Designing a nanobody against a terminase gpP-related protein

The target is the terminase gpP N-terminus-related DNA-binding protein from Actinomycetes.

Target sequence: MNVSYSREQRREALKVYRRTGSVTKTILLLGYPGRWTLHKWIREAGKPVSKPKRAQRLTHYPFKTKLSAVEMFSKGARPGQIASQLGLRSPMSVYSWVERYRQEGEWGLMSRKERG

Starting nanobody, numbered sequentially rather than by an antibody scheme: QVQLVETGGGLVQAGGSLRLSCAASGRSIRNLNIAWFRQAPGTEREFVALIKSDGTTAYADSVKGRFVISRDNDKNMAYLQMNSLKSEDTAIYYCGALPGSLTGTGNLGYLIAYWGQGTQVTVSS

The predicted pose of the binder on its target:
Amino acid sequence: MNVSYSREQRREALKVYRRTGSVTKTILLLGYPGRWTLHKWIREAGKPVSKPKRAQRLTHYPFKTKLSAVEMFSKGARPGQIASQLGLRSPMSVYSWVERYRQEGEWGLMSRKERG
Amino acid sequence: QVQLVETGGGLVQAGGSLRLSCAASGRSIRNLNIAWFRQAPGTEREFVALIKSDGTTAYADSVKGRFVISRDNDKNMAYLQMNSLKSEDTAIYYCGALPGSLTGTGNLGYLIAYWGQGTQVTVSS
């Protein structure tokens, strides 16, 4: 009934919300928190949250790995489960690939070199 | 990018039929998958039917045997034939389009890049 969430989980949920613009999409992508809890966190955030200055980690995954991640997501798997199963350093890669796939399909998963 | 417009909704008695149309513009649907979703008041948008670019289809269990999804790539149209309608089919129906070739339906709504504005279907007893 009551679930305790870490500061990191809350931060990730708000980050995903900023990218999706949707409470429903955020919850479905992450698998947490509940709808009421996410609305509460959005109200508590009040002001626009600054993006962290931390550079995005440059991890080179092959196209086949990214496609597998999006395929698992399309079948209902959650990004944390996908990252664990595929040996990814972070579930954040999965949600990034899902968004690129949403916009461009397989093209969005290809590097400049792989596109030719 | 593609724009989608649903038509064909309306009021119908239980047991009746309606055919919904999804007109696409701005891009050919030949290489897109087309899906229908619906949303009743107070609920989340739910999957109804999918037709892939290769013509294969999938249906929600609640509509199997009653609804038929189809496409006409030359006319840039997709259709949802709804037969044996029930009061629980009352909803706003949306068509959506998704690039790519993935087949899963579990998170399909999150992979849809383009949505229509919706058309109301109301089934009276």

All structures and binding effects here are computed predictions that only experiment could confirm.

1. In the event of Ile112→Asp, in the binder's CDR3 loop, affinity for the target will probably decrease. The edit trades a branched hydrocarbon for a short, negatively charged side chain. Neither the starting design nor the variant can be placed reliably on the target, so there are no contacts to explain the loss. The starting sequence remains the working design.

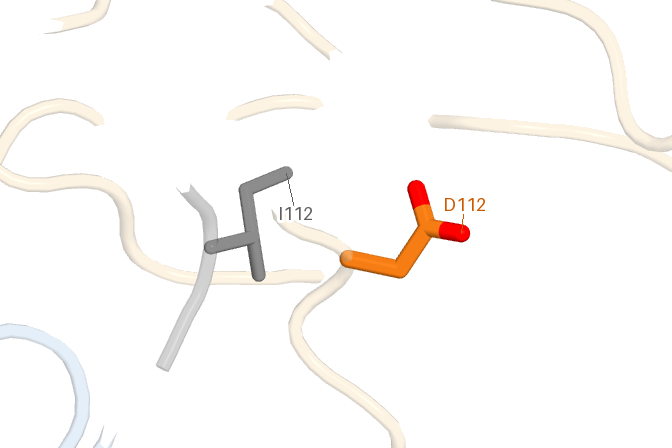
Ile112→Asp, with the earlier binder laid onto the variant's pose and no target residue near enough to draw; in the close-ups, old side chains are gray, new ones orange and target residues blue. The close-ups each come from a single predicted structure, whose polar contacts are dashed; the text counts only contacts that most of the models share.

2. For the Leu108→Lys variant, also in CDR3, binding to the target is predicted to be worse. Lysine puts a flexible, positively charged arm where a compact nonpolar group was. The binding geometry is uncertain before and after, so we cannot tell whether the charge or the missing leucine is responsible. Leu108 stays.

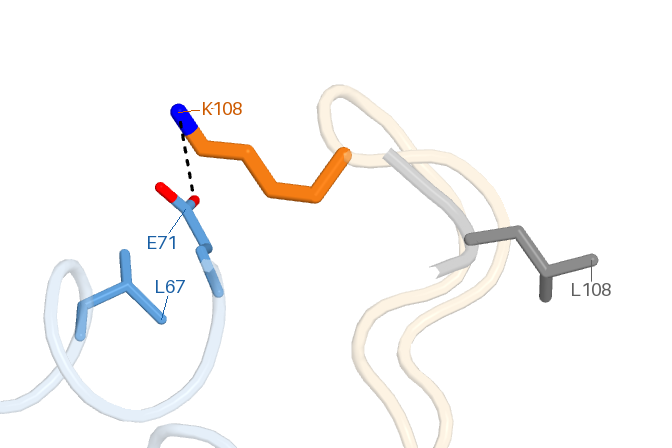
Leu108→Lys near target Leu67 and Glu71, with the earlier binder laid onto the variant's pose.

3. As a result of Tyr110→Met in CDR3, predicted affinity roughly holds. Unlike the working design, this variant settles into a definable pose, in which Met110 lies against target Phe73 and its backbone hydrogen-bonds to target Arg102. Methionine's pliable, sulfur-containing side chain is a reasonable partner for an aromatic ring, but a plausible contact need not bring a net gain. The edit is not carried forward.

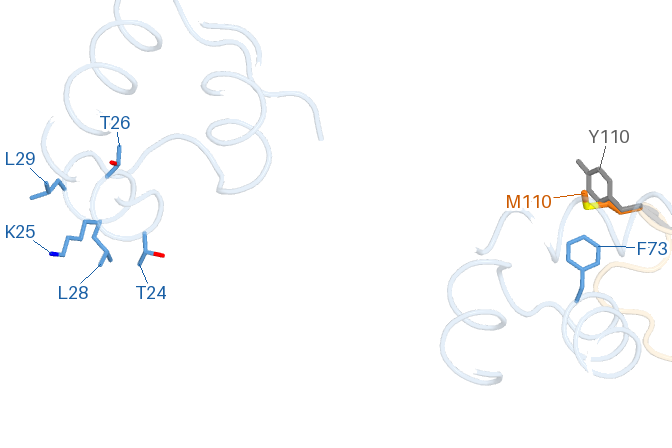
Tyr110→Met, with target residues including Leu28, Leu29 and Phe73.

4. Introduced into this binder, Gly100→Ile is a predicted setback for binding. Neither version gives a trustworthy pose, which leaves the cause open. Glycine permits backbone angles that a β-branched residue resists, so one possibility is that CDR3 needs flexibility or simply room at this point. The working design keeps Gly100.

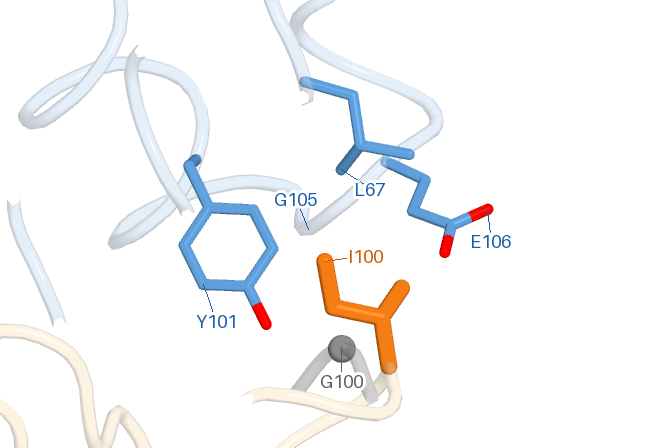
Gly100→Ile, with target Leu67, Tyr101, Gly105 and Glu106.

5. The expected effect of Ser101→Asp on affinity is close to none. A small hydroxyl side chain in CDR3 becomes a carboxylate, and the binder's placement remains unresolved. Without a dependable geometry, a neutral result says little about what this position faces. Binder Ser101 is retained.

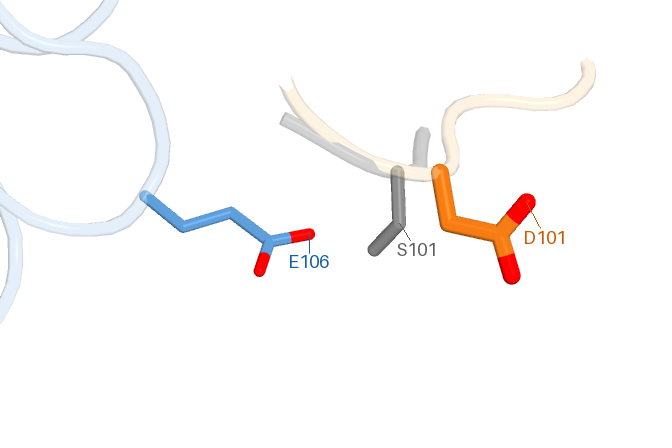
Ser101→Asp near target Glu106, with the earlier binder laid onto the variant's pose.

6. Relative to the working design, Leu111→Gln seems in the prediction to disfavor complex formation. Glutamine is of broadly similar size to leucine but ends in a polar amide. The loss may mean that this CDR3 position prefers a nonpolar group, although neither complex is defined well enough to show a contact. The edit is dropped.

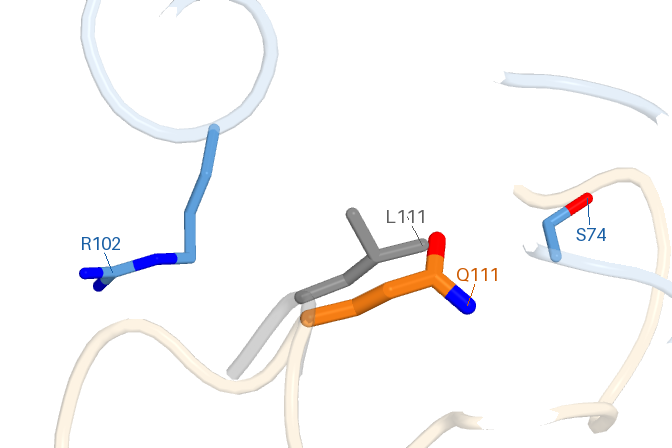
Leu111→Gln near target Ser74 and Arg102, with the earlier binder laid onto the variant's pose.

7. In the event of Gly106→Ala in CDR3, affinity will probably increase. Where the glycine version has no settled placement, Ala106 rests against target Lys75 and makes a backbone-to-backbone hydrogen bond with target Ser74, at the end of a helix. Glycine has the same backbone groups, so the methyl presumably helps by adding a little packing and narrowing the loop's choice of shapes. A loop that is less floppy on its own gives up less freedom when it binds. This variant becomes the working design.

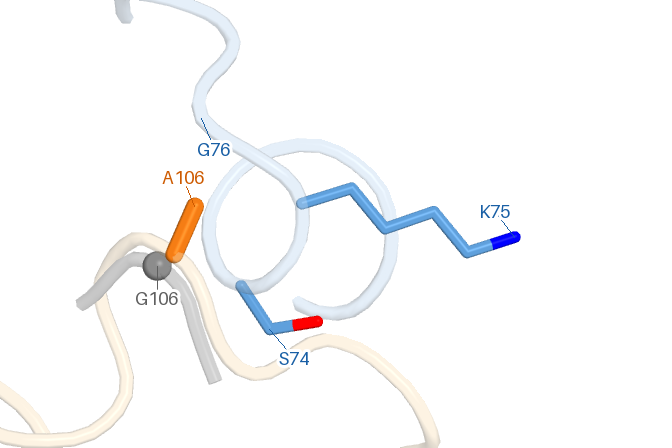
Gly106→Ala, with target Ser74, Lys75 and Gly76.

8. For the Leu108→Val variant, the modelled interface binds worse. Leucine only grazes target Ser74, and valine does the same, so the contacts do not account for the difference. Since lysine also loses ground here, leucine may be supporting the shape of the loop itself. A residue with little direct contact is not necessarily free to change, and Leu108 stays.

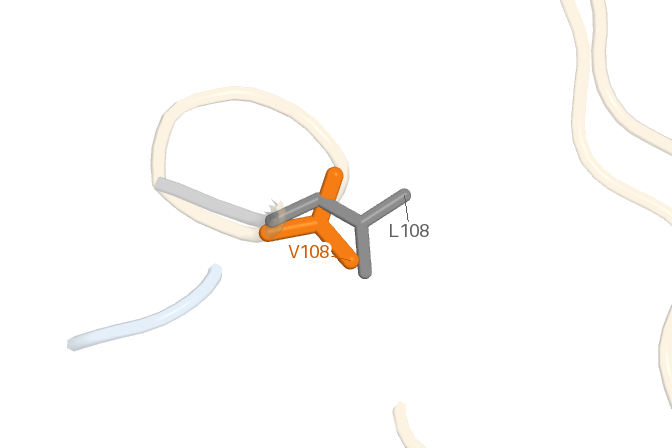
Leu108→Val, with no target residue close enough to be drawn.

9. As a result of Leu111→Phe, predicted affinity increases greatly. Leucine already touches target Phe73, Ser74 and Val98; phenylalanine keeps these partners and also reaches target Val70 and Tyr101. The broad, flat ring appears to fill a largely hydrophobic patch between target helices more completely, with aromatic neighbors to lie against. Other parts of the loop adjust as well. Binder Pro99 gains packing against target Arg102 and Glu104 and loses its backbone hydrogen bond to target Tyr101, which now bonds to the backbone of binder Leu102. Some of the benefit may come from this rearrangement. Phe111 joins Ala106 in the working design.

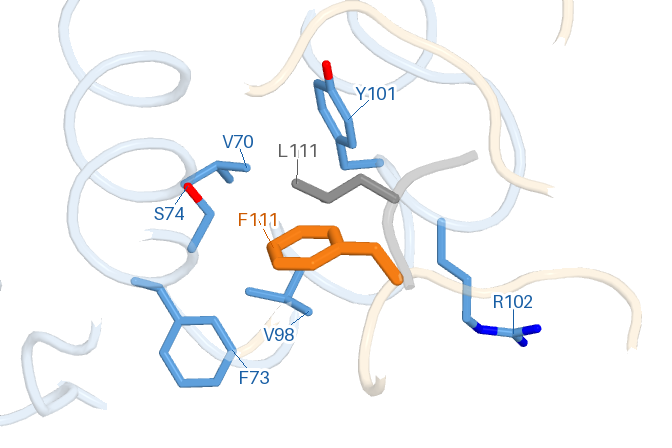
Leu111→Phe, with target Val70, Phe73, Ser74, Val98, Tyr101 and Arg102.

10. Introduced into this binder, Phe111→Met is a large setback for computed binding. Methionine still meets target Phe73, Ser74 and Tyr101, but lets go of Val70 and Val98. A new hydrogen bond from the backbone of binder Ile112 to target Arg102 does not make up the difference. With both leucine and methionine falling well short of phenylalanine, hydrophobicity alone seems insufficient, and the ring's size and shape probably matter. Phe111 is kept.

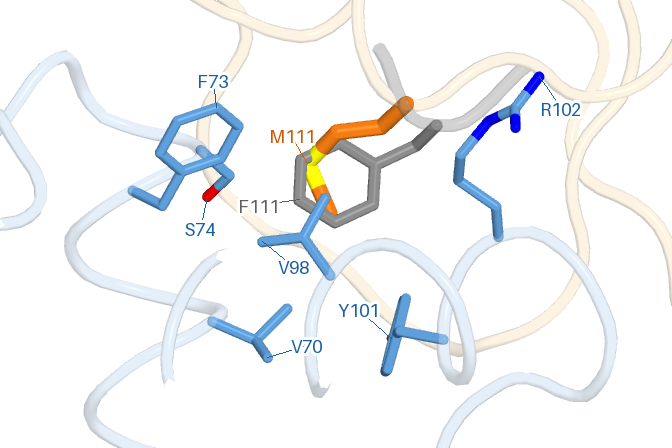
Phe111→Met, with target Val70, Phe73, Ser74, Val98, Tyr101 and Arg102.

11. The expected effect of Phe111→Glu on affinity is severely detrimental. The ring that spans the patch from target Val70 to Val98 is gone, and the variant no longer docks convincingly. A likely reason is that a carboxylate is costly to strip of water and gets little back from nonpolar neighbors. This agrees with the glutamine result in step 6, and the working design is unchanged.

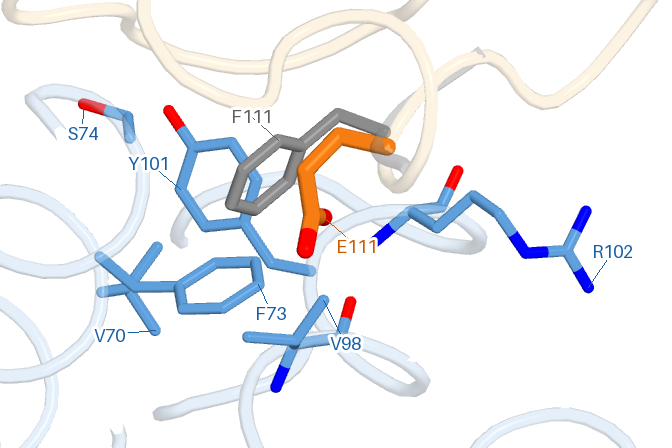
Phe111→Glu, with the variant laid onto the earlier design's pose among target residues including Val70, Phe73, Val98 and Tyr101.

12. Relative to the working design, Leu102→Phe in CDR3 is predicted to disfavor complex formation strongly. The binder's leucine nestles among target Val70, Glu71, Ser74 and Tyr101, and its backbone hydrogen-bonds to that tyrosine. With phenylalanine, no reliable pose emerges. The space may suit a branched aliphatic group and be too tight for a rigid ring. The same exchange that helps at binder position 111 thus hurts at a site with overlapping target neighbors. Leu102 stays.

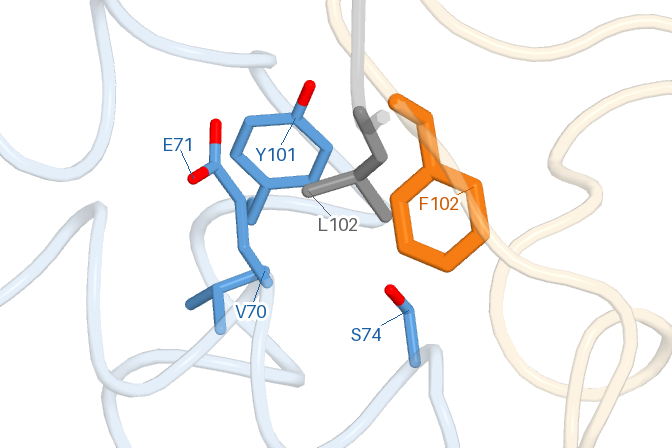
Leu102→Phe, with target Val70, Glu71, Ser74 and Tyr101.

13. In the event of Ala113→Glu, near the end of CDR3, affinity will probably fall sharply. Alanine makes only glancing contact with target Arg102, whereas glutamate lies along that arginine and hydrogen-bonds to target Gln103. These contacts look favorable and do not explain the loss. Notice that placing an acid beside a basic residue is no guarantee of a gain. The edit is discarded.

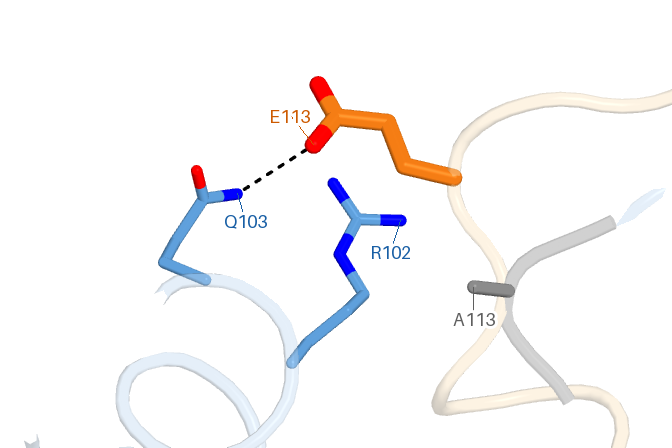
Ala113→Glu, with target Arg102 and Gln103.

14. For the Tyr110→Trp variant, the interface is predicted to bind better. Tyrosine contacts target Ile27, Leu28 and Phe73; tryptophan keeps Leu28 and Phe73 and exchanges Ile27 for Val98. The larger indole plausibly covers more of the nonpolar surface that binder Phe111 also uses. That would fit the lack of gain from the slimmer methionine in step 3, though that edit was made on a different background. The improvement comes despite the loss of the backbone hydrogen bond from binder Leu102 to target Tyr101. Trp110 enters the working design.

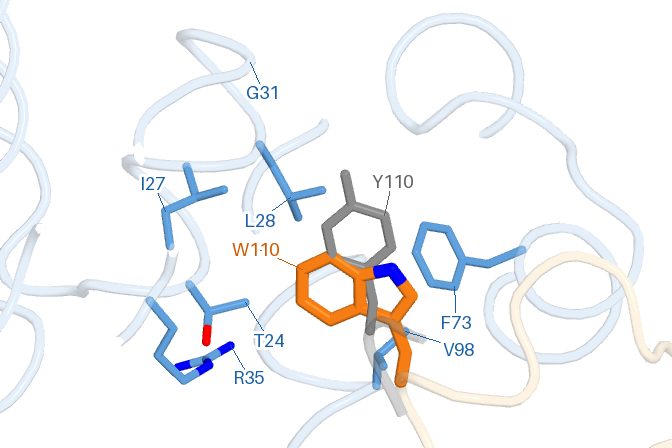
Tyr110→Trp, with target residues including Ile27, Leu28, Phe73 and Val98.

15. As a result of Leu102→Phe, now tried alongside Trp110, computed affinity decreases steeply. This time the variant can be placed, but its pose is shifted. The ring retains target Ser74 and Tyr101 while losing leucine's contacts with Val70 and Glu71, and binder Pro99 comes away from target Arg102, Glu104 and Gly105. It looks as though the ring cannot be accommodated without displacing the loop, so that a local misfit costs contacts elsewhere. Leu102 is again retained.

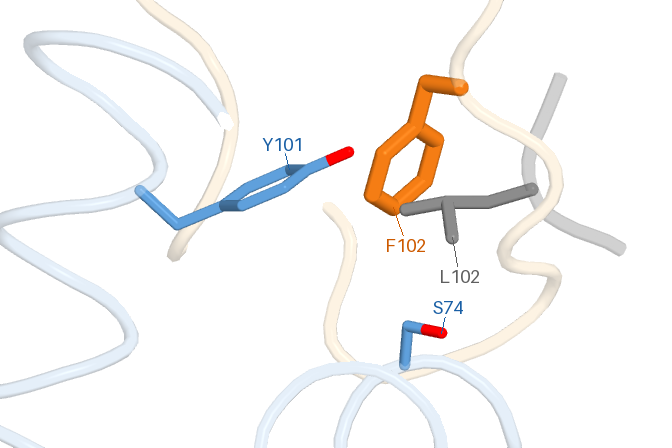
Leu102→Phe near target Ser74 and Tyr101, with the earlier binder laid onto the variant's pose.

16. Introduced into this binder, Ala113→Lys is expected to be about neutral for binding. In place of alanine's faint touch on target Arg102, lysine leans on target Gln103 and hydrogen-bonds to its backbone. Such a bond may do little more than replace one to water while restraining a flexible chain. Because a long side chain is tolerated, the glutamate penalty in step 13 may have more to do with charge than size, although the working design has changed in between. Ala113 remains.

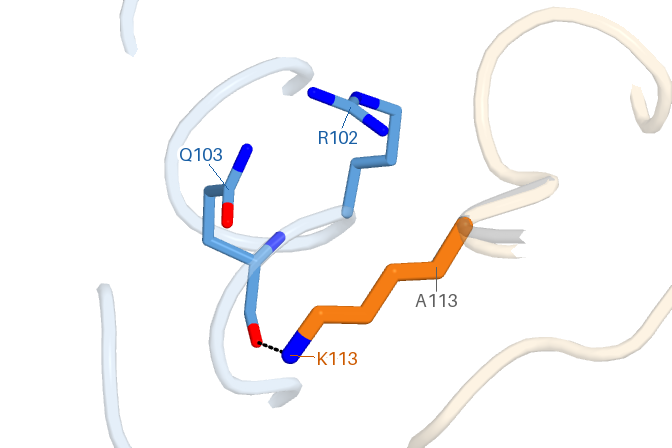
Ala113→Lys near target Arg102 and Gln103, with the earlier binder laid onto the variant's pose.

17. The predicted effect of Leu102→Trp on affinity is highly detrimental. Leucine's fit against target Val70, Glu71, Ser74 and Tyr101 gives way to a complex with no dependable geometry. We cannot point to a particular clash, but tryptophan is bulkier still than phenylalanine, and the result supports the inference that room here is limited. The edit is not adopted.

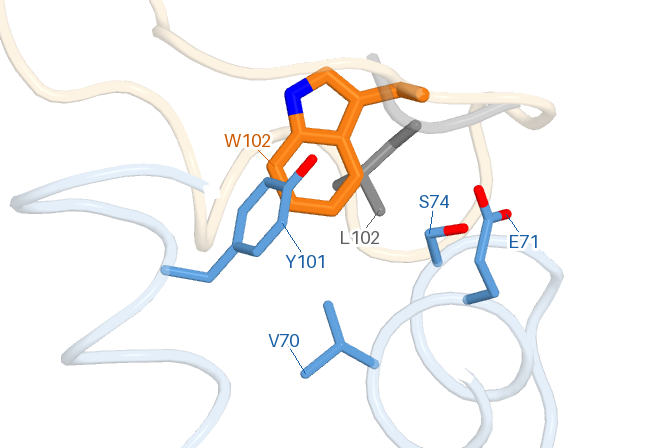
Leu102→Trp, with the variant laid onto the earlier design's pose beside target Val70, Glu71, Ser74 and Tyr101.

The best design overall is the one reached in step 14, carrying Gly106→Ala, Leu111→Phe and Tyr110→Trp. It is predicted to bind far better than the starting nanobody, and its interface is modelled with confidence.

Final sequence: QVQLVETGGGLVQAGGSLRLSCAASGRSIRNLNIAWFRQAPGTEREFVALIKSDGTTAYADSVKGRFVISRDNDKNMAYLQMNSLKSEDTAIYYCGALPGSLTGTANLGWFIAYWGQGTQVTVSS

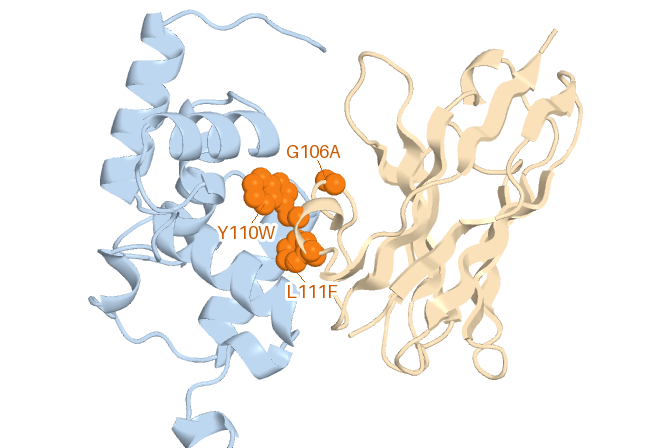
The whole final complex, with the target in pale blue, the binder in pale orange and the side chains that differ from the start as orange spheres.

What does this target want from a binder? The predictions favor a CDR3 that covers the mostly nonpolar helical surface formed by target Leu28, Val70, Phe73, Val98 and Tyr101. Among the residues tried, phenylalanine serves best at binder position 111, tryptophan at 110 and leucine at 102, with shape apparently counting as much as hydrophobicity. Binder Pro99 extends the packing to target Arg102, Glu104 and Gly105.

The favored design also has a polar seam centered on target Ser74, which hydrogen-bonds to the backbones of binder Gly104, Thr105, Ala106 and Asn107. Within this stretch, alanine is preferred to glycine at 106. Binder Asn107 further bonds to the backbone of target Phe73, binder Thr103 to target Glu71, and binder Ser101 to target Tyr101 and Glu106. Small polar side chains look suitable in these roles, although none was varied once the pose was established.

The predictions argue against aromatic bulk at binder position 102, methionine or polar and acidic groups at 111, and glutamate at 113. With less structural support, they also favor keeping Gly100, Leu108 and Ile112 over the replacements tried. On this target, the computed gains come from a small addition to the loop and from better-fitting rings on the hydrophobic patch, while extra hydrogen bonds from position 113 at the rim bring none.